Q: The target is a transglycosylase SLT domain-containing protein from Rhodospirillaceae bacterium TMED167.

Target sequence: MAPDARQLRELVIKPALSEIELWSPAAEELVLGTAIIESRLSFIKQLGRGPALGLWQIEPDTHRDVYQNFLEYREGLYDQVMSLSAPGQTFEENLTSNMQYGAAICRLC

Starting minibinder: DDDEEDKRFVRRMKRFFKRVFRLLKEEGDKFGLKLLVRLMKRLAESFGVDEDDLIEFFDDEEKETYRKVANQ

Predicted complex (target, then binder):
Amino acid sequence: MAPDARQLRELVIKPALSEIELWSPAAEELVLGTAIIESRLSFIKQLGRGPALGLWQIEPDTHRDVYQNFLEYREGLYDQVMSLSAPGQTFEENLTSNMQYGAAICRLC
Amino acid sequence: DDDEEDKRFVRRMKRFFKRVFRLLKEEGDKFGLKLLVRLMKRLAESFGVDEDDLIEFFDDEEKETYRKVANQ
Repeated sequence: MAPDARQLRELVIKPALSEIELWSPAAEELVLGTAIIESRLSFIKQLGRGPALGLWQIEPDTHRDVYQNFLEYREGLYDQVMSLSAPGQTFEENLTSNMQYGAAICRLC
Repeated sequence: DDDEEDKRFVRRMKRFFKRVFRLLKEEGDKFGLKLLVRLMKRLAESFGVDEDDLIEFFDDEEKETYRKVANQ
């Protein structure tokens, strides 16, 4: 179930994008819109059980590519993204249940 | 019914895409533009609509930028 869009914007998206210093009005709208489209697509299409995780439906391969092809080369941003992750949880657990982490990764896809 | 709801959703998303695309261009956010174009492609594929239909309300400069990003 998608949370209230207002709560998602204020409690998840804005704080996450601010932490990684990539917030802007357009980025906030884009990340919110992505969650709406991905969740509504899941409802409407009754998609099968693909590997996509969380409100932003991020696949583990996509997540790995973000690190291997981008975050590895940007130590400051890497640290900011990692600061949103939950210690003791895997990347897949973070993508699934840690909405601020998911929003940050969505912004970087 | 579901088909009419889908059409209304897609139409609403066309307006959303135009608004956000323009803002991202104005902000110079190249990563955001790539993400938006990817999202538009996923919506087009999922709903069986043509990408050209999704950008029909973009001006000529926006369409040129969209196609440049989409073909990278």

A: However plausible, all structures and binding effects here are computed, not measured.

Q: I only have budget for candidates predicted to improve binding. Does F9N+R19H qualify?

A: It doesn't; predicted binding falls sharply. In the starting binder's first helix, F9 rests against target I36, I37 and R40, while R19 only grazes target E29. The candidate has no reliable bound arrangement. Losing an aromatic ring from a largely hydrophobic patch is a plausible cause, but the two mutations can't be separated.

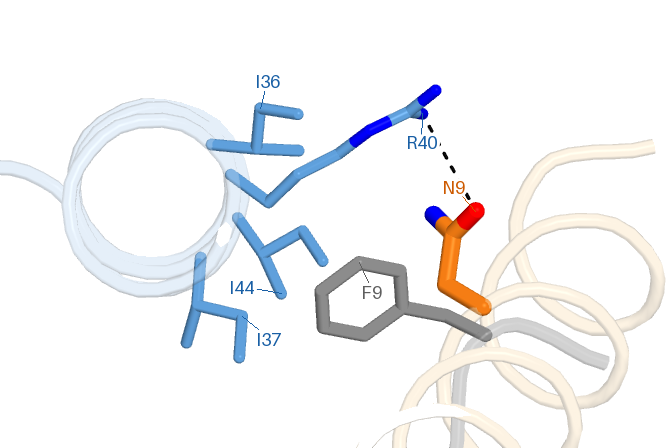
F9N beside target I36, I37, R40 and I44, with the old side chain gray, the new one orange and target residues blue. Dashes in these pictures mark polar contacts in a single prediction; the discussion ignores those that don't recur across predictions.

Q: Where does G32S stand relative to the parent, meaning the best design so far?

A: Behind it in predicted binding. G32, in the binder's second helix, just brushes target L30, and serine adds only a glancing contact with target R107. That explains little, though the spot may be too tight for a side chain.

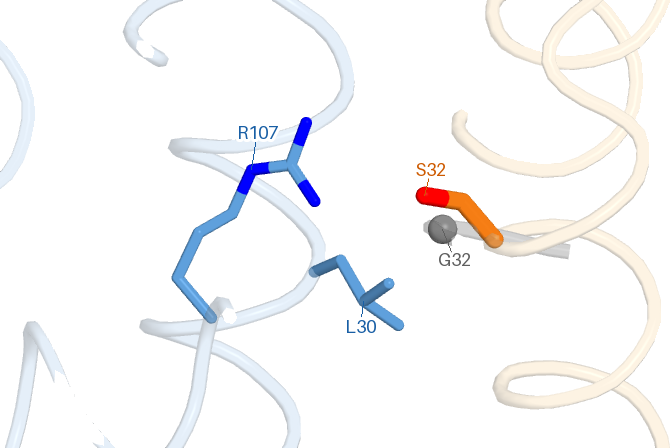
G32S with target L30 and R107.

Q: Would F17K leave the binder holding the target any differently?

A: Yes, far more weakly, by prediction. F17 in the first helix lies against target I37, and with lysine there is no dependable pose. A charge probably suits this greasy contact poorly, and the ring may also support the binder's own fold.

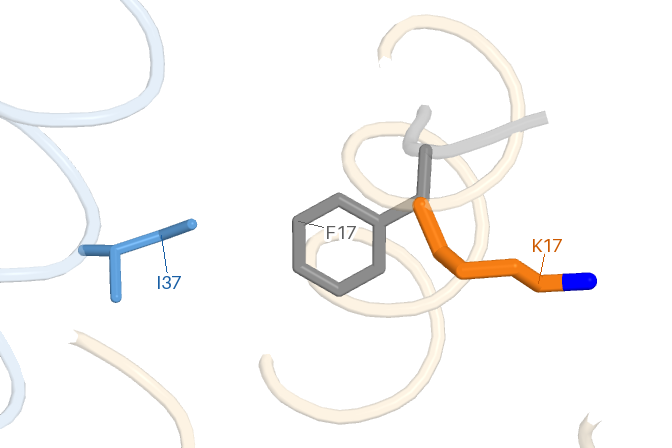
F17K with target I37.

Q: After G32N, does the binder attach better than before?

A: No, it is predicted to attach much less well. Glycine's light touch on target L30 gives way to a complex that can't be modelled with confidence. Asparagine is larger than serine and fares worse, which suggests a lack of room here.

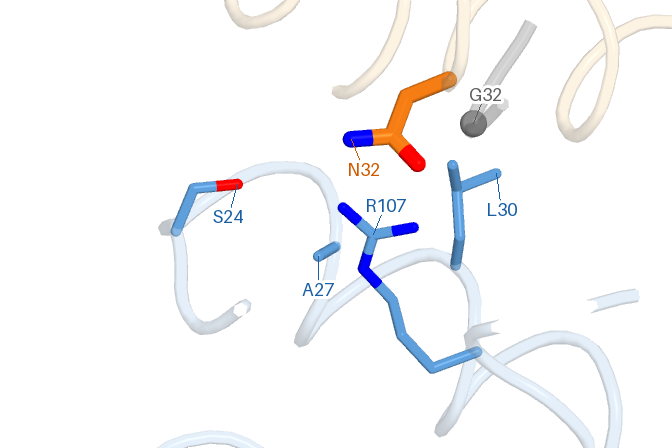
G32N with target S24, A27, L30 and R107.

Q: Does S46A qualify as an improvement?

A: It does; predicted binding rises greatly, and this becomes the parent. Both serine and alanine at this second-helix position sit against target L41. Elsewhere, binder V20 gains contact with target L30, and binder R42 hydrogen-bonds to the backbone of target L47, though it also nears the like-charged target R49. Alanine favors helices and matches a nonpolar neighbor, so it may help the whole helix settle.

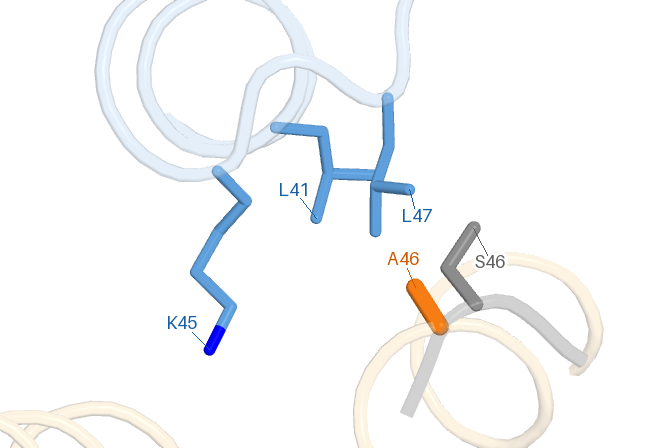
S46A with target L41, K45 and L47.

Q: Where does L35M stand against the parent with A46?

A: Ahead in predicted binding, so it is carried forward. L35 in the second helix contacts target L30 and C106. Methionine keeps those and extends to target R107 and C109. Its longer, unbranched chain seems better able to reach the end of the target sequence.

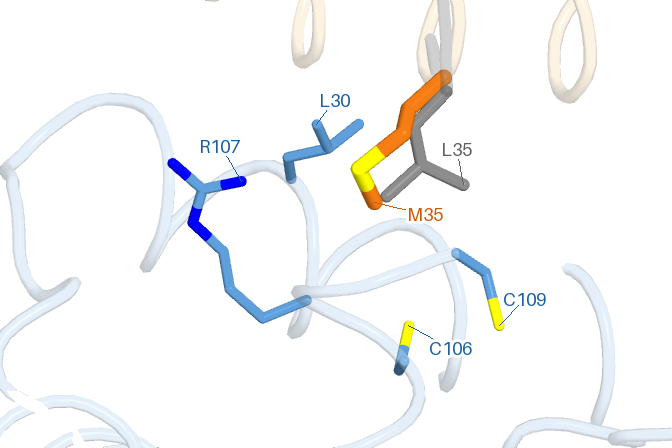
L35M with target L30, C106, R107 and C109.

Q: Would F9T+F17Y change how the binder binds?

A: Yes, it is expected to bind far more weakly. The parent's F9 covers target I36, I37 and R40, and its F17 also meets I37, but the candidate has no trustworthy placement. Threonine removes a ring and tyrosine brings a hydroxyl to a nonpolar area; either could be responsible.

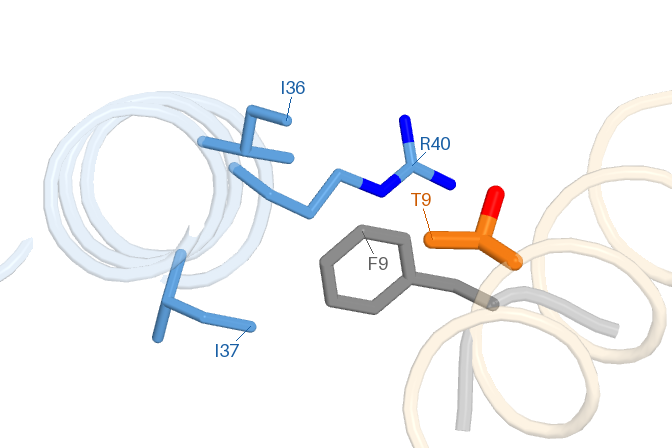
F9T with target I36, I37 and R40.

Q: Does the binder attach better after M35Q?

A: No, about as before in the predictions, so the parent keeps methionine. Glutamine still leans on target L30, but swaps packing against target C106, R107 and C109 for hydrogen bonds to their backbone and a further bond to R107. Polar groups must shed water to make such bonds, which may explain the even trade.

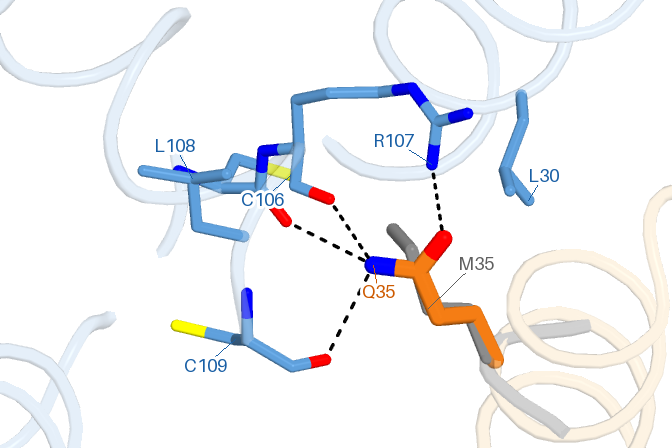
M35Q with target L30, C106, R107, L108 and C109.

Q: Does F16Y+M35Q earn a place in my budget?

A: It does; predicted binding goes up, and both mutations enter the parent. Binder Q35 again replaces methionine's packing with hydrogen bonds to target C106, R107 and C109. In the first helix, Y16 keeps phenylalanine's contacts with target E29 and G33 and adds a hydrogen bond to the E29 backbone. Since M35Q alone is neutral, the tyrosine probably supplies the gain, by itself or in concert with glutamine.

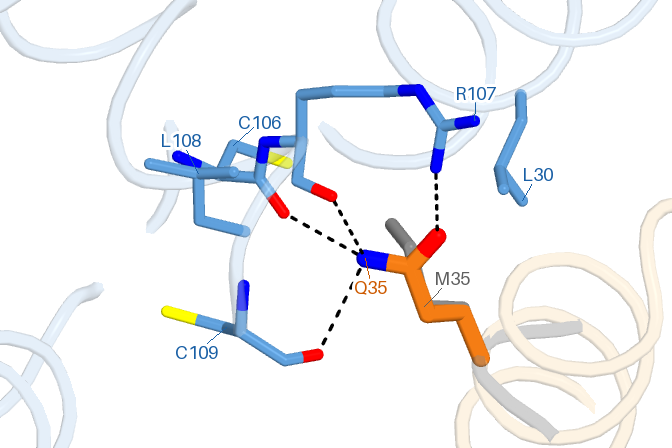
M35Q with target L30, C106, R107, L108 and C109.

Q: How does Q35Y compare with the parent carrying Y16, Q35 and A46?

A: It is far behind in predicted binding. Tyrosine touches target L30 and C109 and hydrogen-bonds to target T34, but gives up glutamine's bonds to C106, R107 and C109. The salt bridge from binder D29 to target R107 also goes, as do the packing of binder F31 on target L108 and of binder D6 on target K45. The rigid ring appears to disturb a site that accepts slender side chains.

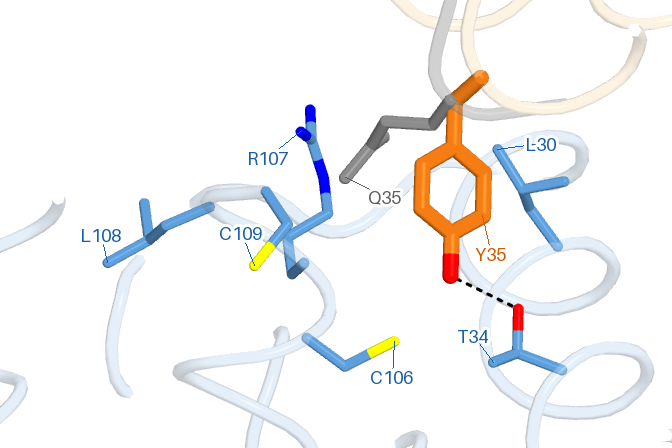
Q35Y with target L30, T34, C106, R107, L108 and C109.

Q: Would F9W+Y16W make any difference to binding?

A: Yes, modelled binding is weaker. Binder W9 retains target I37 and R40 but loses I36. Binder W16 lies against target L30, G33 and I37, leaving E29 and its backbone hydrogen bond behind. Binder E5 also loses its backbone bond to target R40, and binder D6 stops packing against target K45. The larger rings may shift the first helix, though neither can be blamed individually.

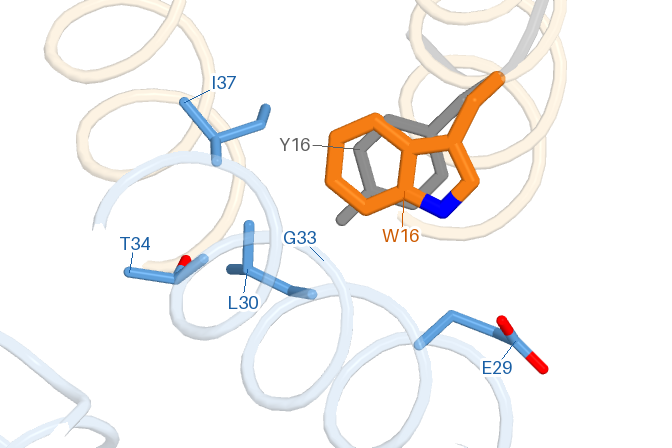
Y16W with target E29, L30, G33, T34 and I37.

Q: Does the binder hold on better after R42I?

A: No, less well, according to the prediction. From the second helix, R42 forms a salt bridge with target E38, hydrogen-bonds to the backbone of target L47, and lies along E38, L41 and R49. Isoleucine merely skims E38 and L41. Arginine's reach and polar bonds apparently outweigh any repulsion from target R49.

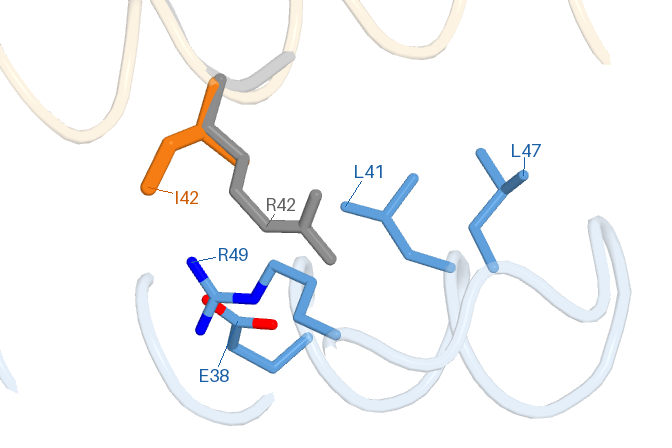
R42I with target E38, L41, L47 and R49.

Q: Does D6Y+L23A qualify for the budget?

A: It doesn't; predicted binding goes down. Early in the first helix, D6 forms salt bridges with target R40 and K45, whereas tyrosine only grazes target I44 and K45. Further along, binder A23 keeps leucine's contact with target A26. Binder E5, F9 and R42 also lose their links to target R40, I37 and L47, respectively. The missing charge is the more visible cause, but the smaller side chain at 23 could contribute.

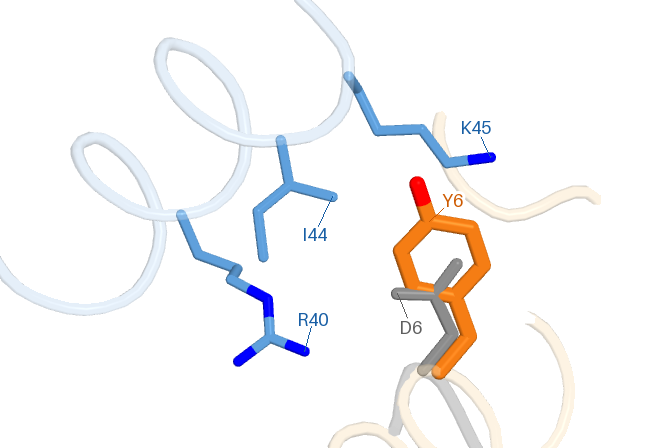
D6Y with target R40, I44 and K45.

Q: Where does Q35L stand relative to the parent?

A: Far behind in predicted binding. Restoring the binder's original leucine gives contact with target L30 and C109 but none of glutamine's hydrogen bonds to C106, R107 and C109. Leucine has neither an amide nor methionine's reach, which may be why it trails both. The drop is larger than the earlier comparisons at this position suggest, so the rest of the binder may matter too.

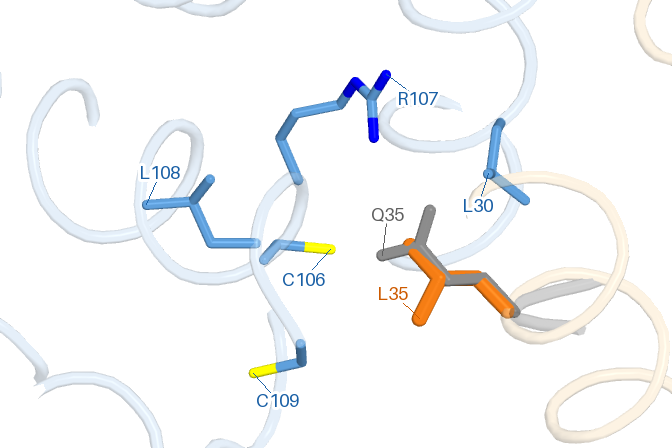
Q35L with target L30, C106, R107, L108 and C109.

Q: Would D6Q+L39K leave the binder binding any differently?

A: Yes, much more weakly in the model. Binder Q6 has no lasting target contact, so the salt bridges to R40 and K45 vanish. In the second helix, L39 sits against target T34 and I37, while lysine keeps only T34. Binder F9 also slips off I37, and binder L24's new contact with target L30 doesn't compensate. Removing a paired charge and putting a charge beside I37 could both be costly.

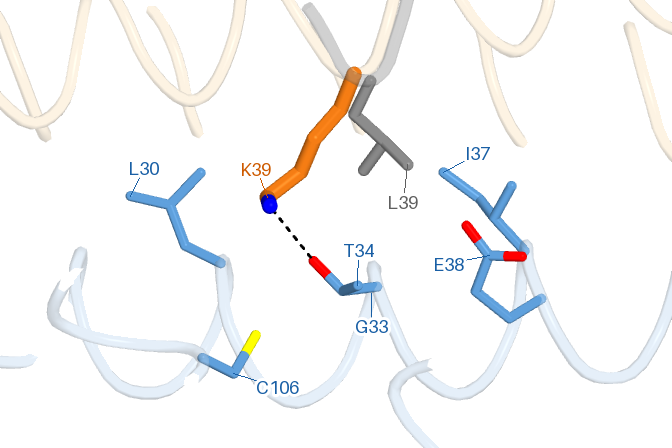
L39K with target L30, G33, T34, I37, E38 and C106.

Q: After F9I, does the binder attach better?

A: No, it is predicted to attach less well. Isoleucine keeps target R40 but loses phenylalanine's contacts with I36 and I37. Binder E5's bond to R40 and binder D6's packing against target K45 disappear too. This single mutation suggests that being hydrophobic isn't enough here, and that the ring's shape and reach matter.

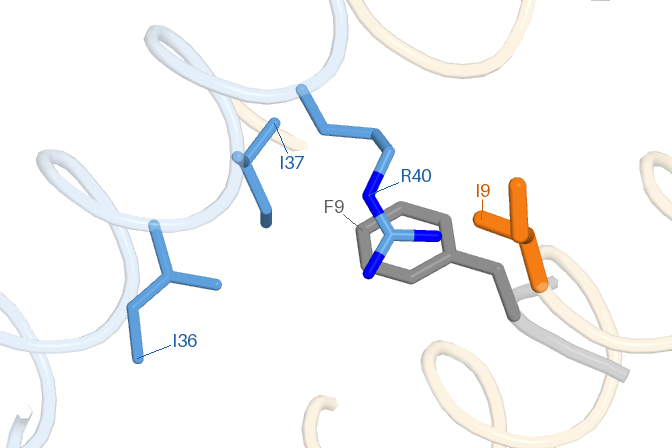
F9I with target I36, I37 and R40.

Q: Is L39F worth a place in the budget?

A: It isn't; predicted binding drops steeply. Phenylalanine touches target T34 and I37 just as leucine does, so the local contacts don't explain it. Binder Y16 gains a bond to the backbone of target L30, and binder L43 meets target L41, but binder R42 leaves L41 and binder D6 loses its salt bridge to target K45. The extra bulk may be pushing the helices out of place.

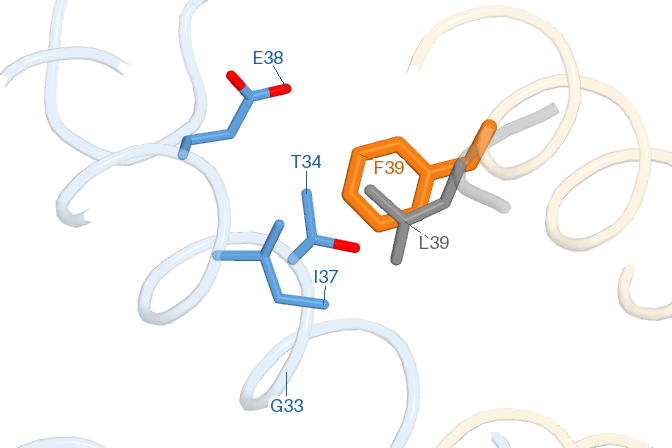
L39F with target G33, T34, I37 and E38.

Q: Which design comes out best overall?

A: The one carrying F16Y+L35Q+S46A relative to the start. Its predicted binding is far better than the starting design's, and its interface is modelled with confidence.

Its sequence: DDDEEDKRFVRRMKRYFKRVFRLLKEEGDKFGLKQLVRLMKRLAEAFGVDEDDLIEFFDDEEKETYRKVANQ

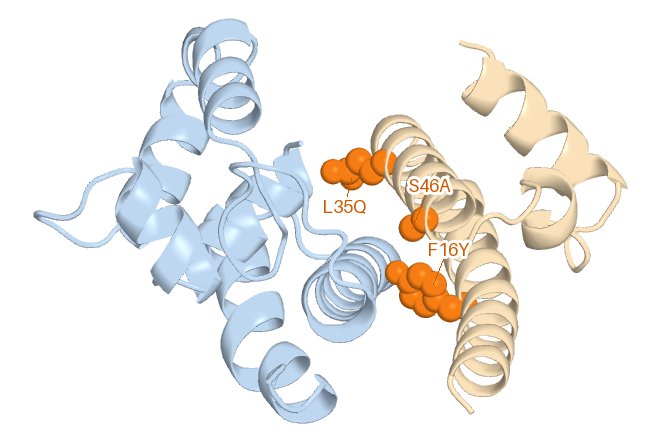
The whole final complex, with the target pale blue, the binder pale orange and the side chains that differ from the start as orange spheres.

Q: What does this target want from a binder?

A: The predictions favor a fitted hydrophobic center with polar contacts around it. Binder F9, M13, F17, L39 and L43 gather around target I37, with phenylalanine preferred at 9 and 17 and leucine at 39. Alanine at 46 suits target L41, and glycine does best at 32, near target L30.

Around that center, they favor tyrosine at binder position 16 to bond with the backbone of target E29, and a long, unbranched glutamine or methionine at 35 to reach target C106, R107 and C109. Arginine at 42 pairs with target E38. Aspartate at 6 pairs with target R40 and K45, although the evidence for it comes from double mutations.

They disfavor charged or small polar side chains beside target I37, added bulk at binder positions 32 and 39, leucine or tyrosine at 35, and giving up the salt bridges at 6 and 42.